The starting design was a 63-residue minibinder that laid two helices against a largely helical face of a DUF2507 domain-containing protein from Bacillus. All structures and binding effects described here were predicted by computation, not measured.

Target sequence: MQRKRGIFVKTEKTLLLDELTVSAFAVELLRHDLLDEILGKEKDFILYCAGKRIADKYPLYSIEEMVQFFNSAGWGILQLEKEKNDELQFSLTGSLITFRLQQKATFQLEAGFLAAQIQRQKKLIAECHEQTNNRREKVTFTVRWDIKDSVENNL

Starting binder: RRRRRRRSFKRRRRIEKLLERAEELLAALEEAFKRNGSPFLRQLISVLRFLVATLRDIIDEES

Folding the sequences together gives this model.
Amino acid sequence: MQRKRGIFVKTEKTLLLDELTVSAFAVELLRHDLLDEILGKEKDFILYCAGKRIADKYPLYSIEEMVQFFNSAGWGILQLEKEKNDELQFSLTGSLITFRLQQKATFQLEAGFLAAQIQRQKKLIAECHEQTNNRREKVTFTVRWDIKDSVENNL
Amino acid sequence: RRRRRRRSFKRRRRIEKLLERAEELLAALEEAFKRNGSPFLRQLISVLRFLVATLRDIIDEES
């Protein structure tokens, strides 16, 4: 639940309850260092599924809500770059993203989250591919859906 | 045509083994929490419970 409440005095040195935060180190210790060791070879697949599970827990109905969720969750600055008939392309940037790219972290959790949110919004099966770019310090997510019908219609 | 019969079987087997290990680790962490719980240990248990639920969902969907 997001709160829209301003701080009345910026120079006041009291700790407000809504200003409590968790360090990026603490988050990365759990997410990158510990989970990588536990999940092993199936890490990307499992994280993609976990991302879809998070999206089911926090269903979102617009691109703007997804951007706000990324900010609130500390996942970075998400931006829609391109839209096509069967595809959306997002970029993900920020200082945490630059750091995670240097550590060769996976972004499959975010990819699964995006796939499930877009699937809900389009009402079509959607999947998401991530592509990292260390030089440009960004991750590109390509979410594609099938305009036609279901998964078992192939010959 | 069924082109993914053996790949799905191997993945499921690895995930089943991972679930067993995750459940064992979770049980050990819950015992440690009873002795000397901390905010970090609470977070770790919460993340691991979510992982276990995810792994169970994956296995159930592939059965």

From the binder's first helix, Arg11 and Arg14 formed salt bridges with target Glu42, while Ile15, Leu18 and Leu25 covered target Phe45, Leu39 and Ile38. The second helix ran from Phe40, against target Leu29 and Leu30, to Ile58, against target Phe45, Ile46 and Cys49. Along the way, Phe50 lay on target Ala50, Arg53 and Ile54, and Asp57 paired with that arginine. Each variant was made from the template, the best design up to that point, and compared with it. Swaps always refer to the binder.

Leu55Met raised computed binding and became the template. Both side chains rested on target Ile46, but flexible methionine may have fitted there more comfortably. Elsewhere, binder Leu48 gained contact with target Ile38 and Leu18 moved from Ile38 toward Glu42, while Phe40 and Leu44 lost some packing.

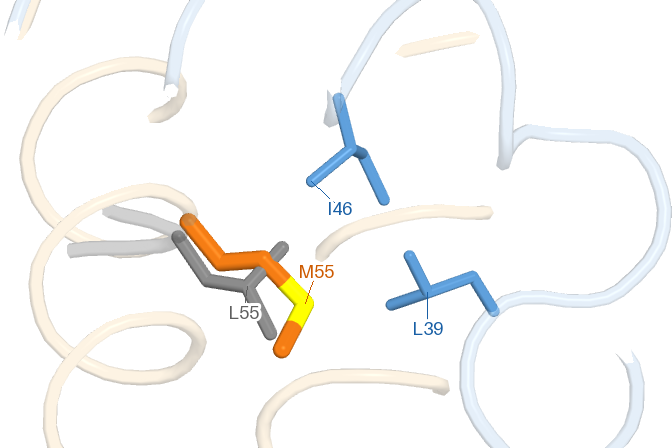
Leu55Met near target Leu39 and Ile46, with the old side chain gray, the new one orange and target residues blue. Dashes in these pictures mark polar contacts in a single prediction; the text counts only contacts that most of the models share.

Ile15Tyr/Ile58Val was far inferior by the score. Both isoleucines had packed against target Phe45 and Ile46, and the variant could not be placed reliably. Tyrosine may have crowded this shared patch, or valine left it underfilled, but the two effects could not be separated.

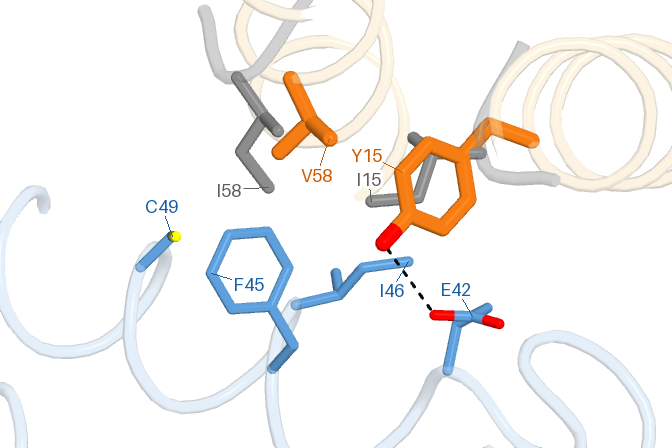
Ile15Tyr/Ile58Val with target Glu42, Phe45, Ile46 and Cys49.

Leu18Ile gave higher predicted affinity and was kept. This first-helix position still touched target Leu39 and Glu42, so the altered branching perhaps acted through neighboring residues. Binder Leu25 regained target Ile38 and Met55 reached Leu39, although Phe40 and Leu51 each lost a contact.

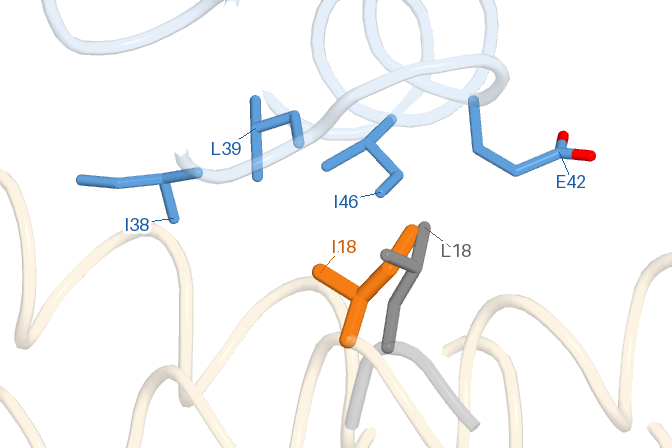
Leu18Ile among target Ile38, Leu39, Glu42 and Ile46.

With Pro39Asp/Met55Arg, computed binding fell sharply, and no trustworthy pose emerged. Binder Pro39 had made no consistent contact, whereas Met55 had lain against target Leu39 and Ile46. Burying a charge among those hydrocarbon side chains was a plausible cause, though the aspartate may have contributed.

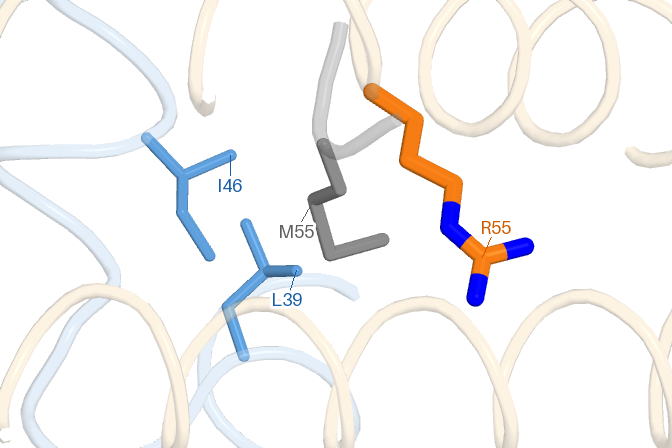
Met55Arg beside target Leu39 and Ile46.

Arg11Gly was predicted to destabilize the complex. The arginine had formed a salt bridge with target Glu42 and leaned on Phe45, while glycine only grazed Glu42. The binder shifted, and its Ile15 lost target Ile46, suggesting that the arginine helped hold the first helix in place.

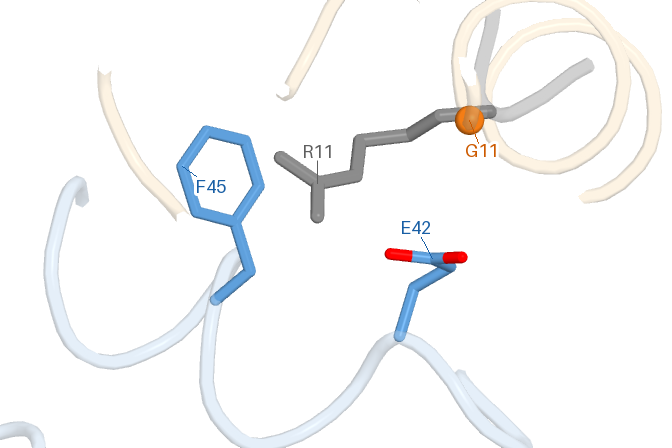
Arg11Gly with target Glu42 and Phe45.

Val47Phe lowered predicted affinity. On the second helix, valine had just brushed target Leu30, and the ring now packed against it. The added contact did not explain the loss, though such a bulky group may have strained the fit.

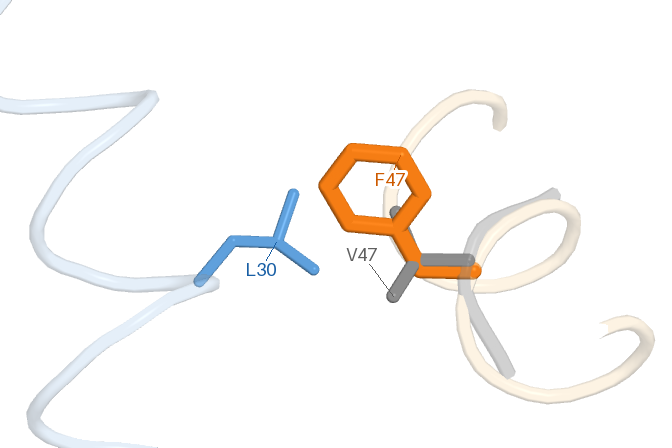
Val47Phe next to target Leu30.

Arg42Asn left computed binding about the same, and the template stood. Neither side chain at this second-helix position engaged the target consistently, so the positive charge seemed dispensable.

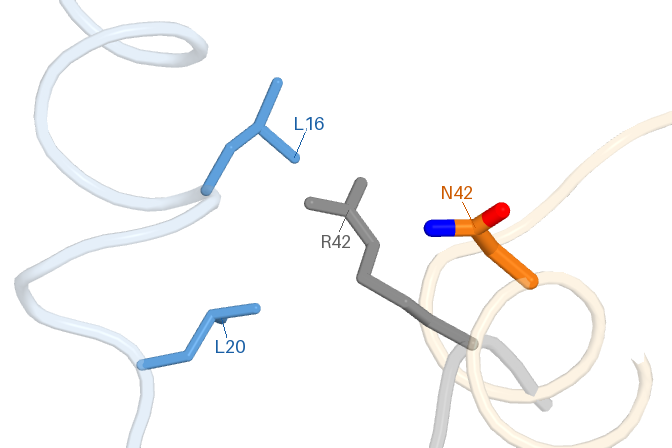
Arg42Asn with target Leu16 and Leu20.

Phe40Met/Met55Leu was inferior by the score. Met40 reached target Ala26, where the template's phenylalanine had no stable contact. Leu55 kept target Ile46 but gave up Leu39, which binder Leu51 picked up, and Leu48 lost target Ile38. This agreed with the earlier preference for methionine at 55, without ruling out a cost at 40.

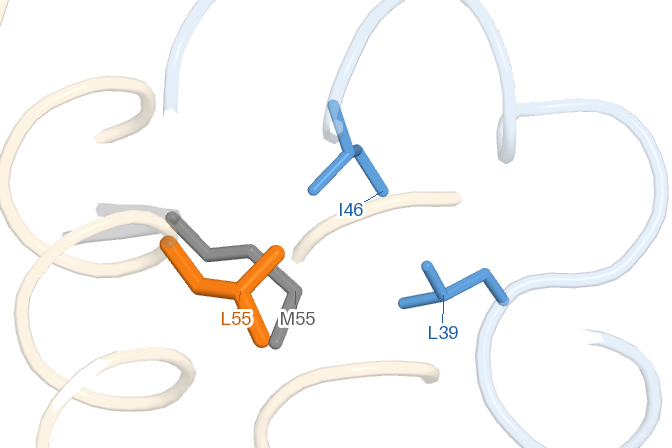
Met55Leu beside target Leu39 and Ile46.

Gln43Met/Leu51Ile was predicted to stabilize the complex, and both swaps were carried forward. Gln43 had found no regular partner, but methionine settled on target Leu30. Leu51 had only skimmed a hydrophobic patch, where isoleucine now packed against target Leu39. Either gain in nonpolar contact along the second helix could have been responsible.

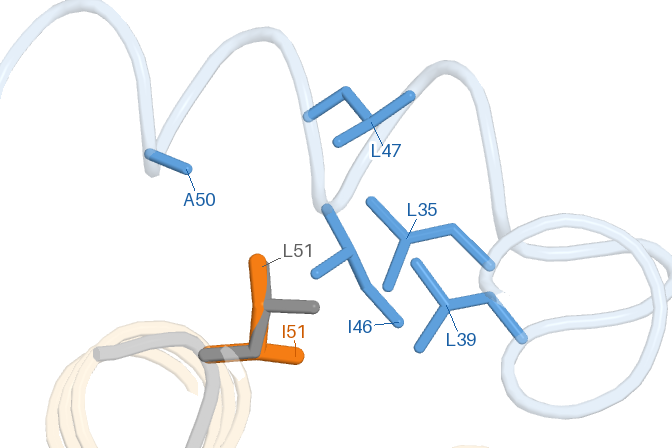
Leu51Ile among target Leu35, Leu39, Ile46, Leu47 and Ala50.

Phe40Ile/Phe50Trp sent computed binding down. In this template Phe40 again lay on target Leu29 and Leu30, and isoleucine lost both. Trp50 retained target Arg53 and Ile54 but lost Ala50, perhaps because the larger ring could not sit as close. Each swap thus removed packing, and neither could be blamed alone.

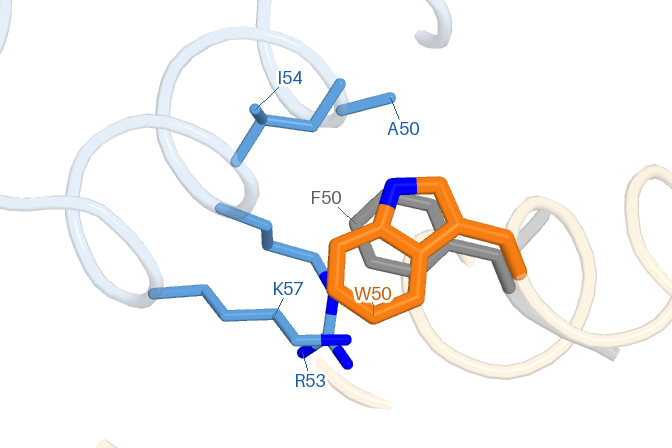
Phe50Trp with target Ala50, Arg53, Ile54 and Lys57.

For Ile18Leu/Thr54Arg/Ile58Trp, predicted affinity was much lower, and the binder's position became uncertain. Ile18 had touched target Leu39 and Glu42, Thr54 had sat on Cys49 and Ala50, and Ile58 on Phe45, Ile46 and Cys49. Leucine at 18 had been compatible with earlier poses, so suspicion fell on the two large side chains entering adjacent helical turns, one of them charged and close to target Arg53.

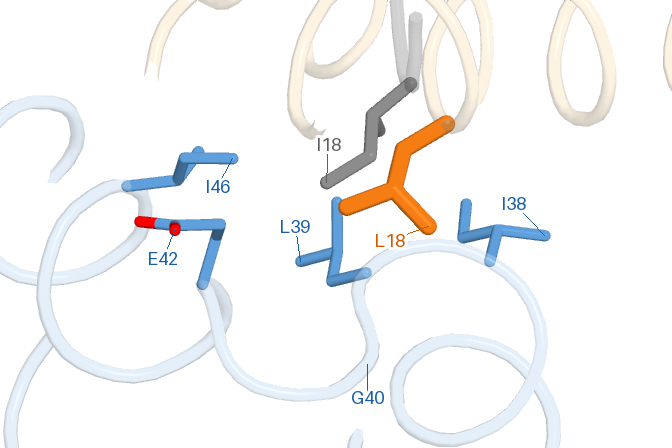
Ile18Leu with target Ile38, Leu39, Glu42 and Ile46.

Thr54Val was roughly level by the score and was not adopted. Valine, a near copy of threonine in shape, kept target Cys49 and Ala50 and added Arg53. The hydroxyl apparently contributed little.

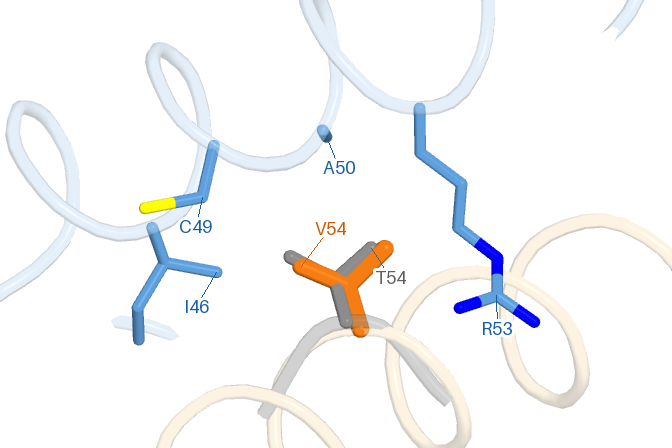
Thr54Val near target Ile46, Cys49, Ala50 and Arg53.

Phe40Lys was predicted to destabilize the complex. The ring's packing on target Leu29 and Leu30 disappeared, and lysine found no lasting replacement. As a lone swap, it supported the view that this end of the second helix benefited from a broad nonpolar side chain.

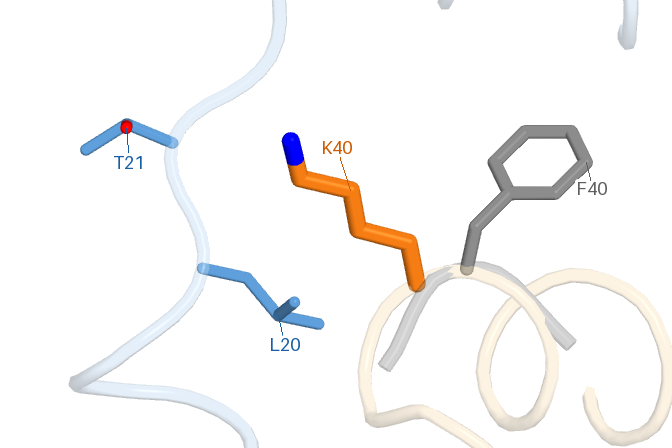
Phe40Lys with target Leu20 and Thr21, the old binder superposed on the new pose.

Ile15Val made little difference to predicted affinity, so isoleucine stayed. The shorter side chain lost target Glu42 but held Phe45 and Ile46, which were probably the contacts that mattered.

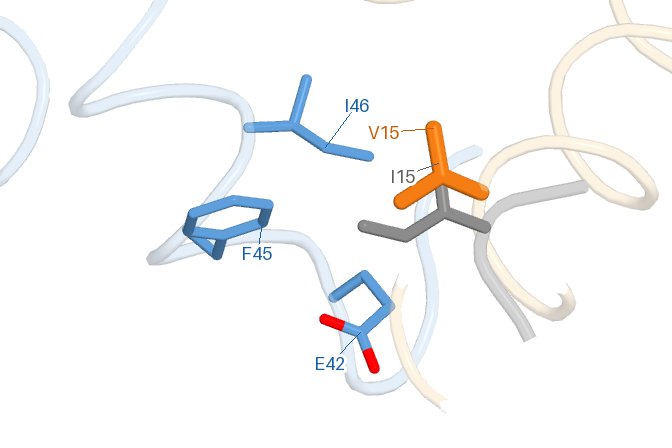
Ile15Val against target Glu42, Phe45 and Ile46.

Pro39Leu/Leu44Ala/Thr54Val was superior by the score and became the template. Unlike proline, binder Leu39 reached target Leu20 and Val22. Ala44, like the leucine before it, only skimmed target Leu30 and Leu34, while Val54 again added Arg53 to Cys49 and Ala50. Binder Ile18 also gained target Ile38, and Ile51 gained Ile46. Since Thr54Val alone had been neutral, the benefit probably involved one or both of the other swaps.

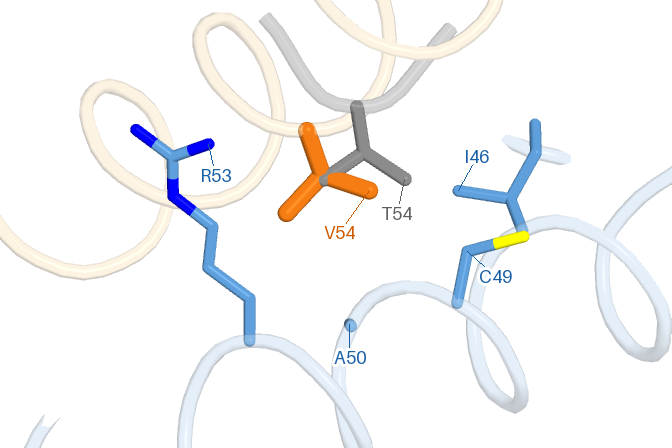
Thr54Val with target Ile46, Cys49, Ala50 and Arg53.

Computed binding went up with Leu25Val/Glu62Leu, and both swaps were retained. Val25 packed against target Ile38 as leucine had. Near the binder's C-terminus, Glu62 had grazed target Phe45, and leucine made no consistent contact. These contacts offered no clear reason for the improvement.

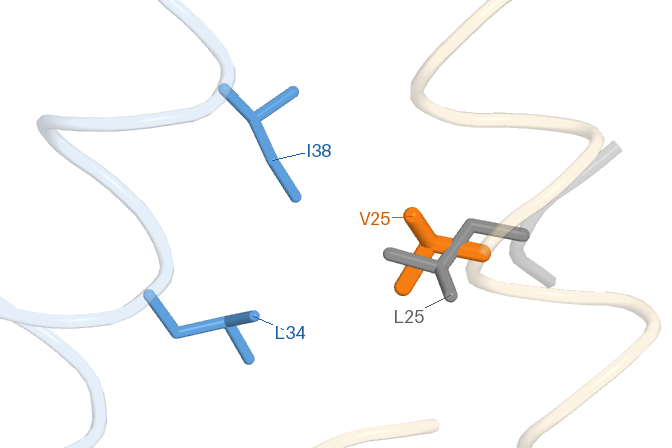
Leu25Val beside target Leu34 and Ile38.

Asp57Glu left predicted affinity essentially unchanged and was not kept. Both acids formed the salt bridge with target Arg53, whose flexible side chain presumably accommodated either length.

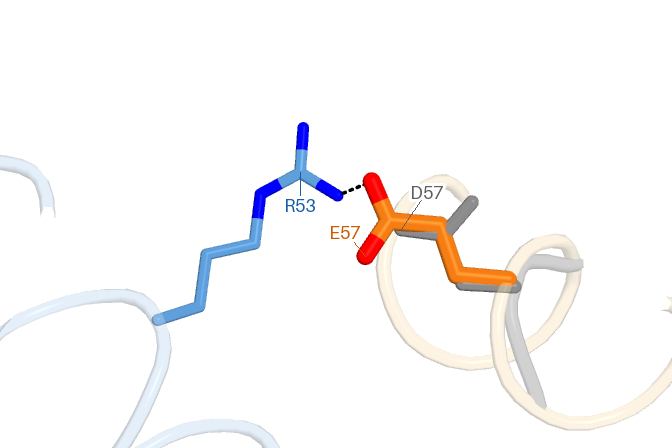
Asp57Glu with target Arg53.

The best design overall was therefore the template carrying Leu18Ile/Leu25Val/Pro39Leu/Gln43Met/Leu44Ala/Leu51Ile/Thr54Val/Leu55Met/Glu62Leu. It was far superior to the start by the score, and its interface was modelled with confidence.

Final binder: RRRRRRRSFKRRRRIEKILERAEEVLAALEEAFKRNGSLFLRMAISVLRFIVAVMRDIIDELS

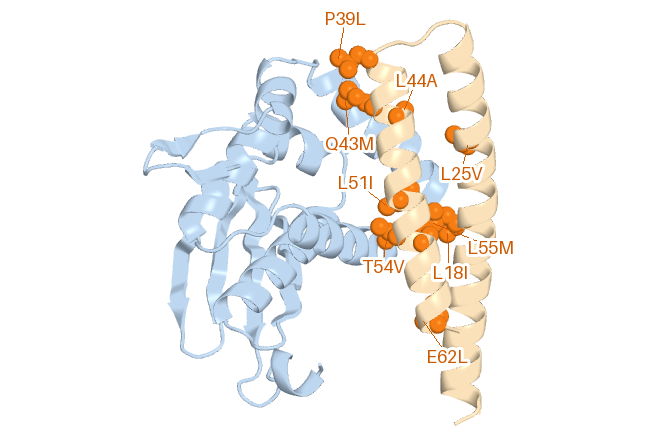
The final complex, with the target pale blue, the binder pale orange and side chains that differ from the start as orange spheres.

Taken together, the predictions favored medium-sized aliphatic side chains over the target's hydrophobic center of Leu35, Ile38, Leu39, Phase45 and Ile46. On the binder, that meant isoleucine or valine at 15, isoleucine at 18, 51 and 58, and methionine at 55, with a compact threonine or valine at 54 over target Cys49 and Ala50. Phenylalanine was favored at 40, against target Leu29 and Leu30, and at 50, against target Ala50, Arg53 and Ile54. Nonpolar residues at binder positions 39 and 43 ended up on the target's loop residue Val22, although each arrived together with other swaps.

Charge was best placed at the edges, with binder Arg11 and Arg14 facing target Glu42 and either acid at 57 facing target Arg53. The predictions argued against stripping the side chain from binder position 11, putting lysine at 40 or enlarging 47 to phenylalanine. The steepest losses came from combined swaps that brought aromatic bulk to 15 or 58, or arginine to 54 or 55, making size and charge in the center the main things to avoid.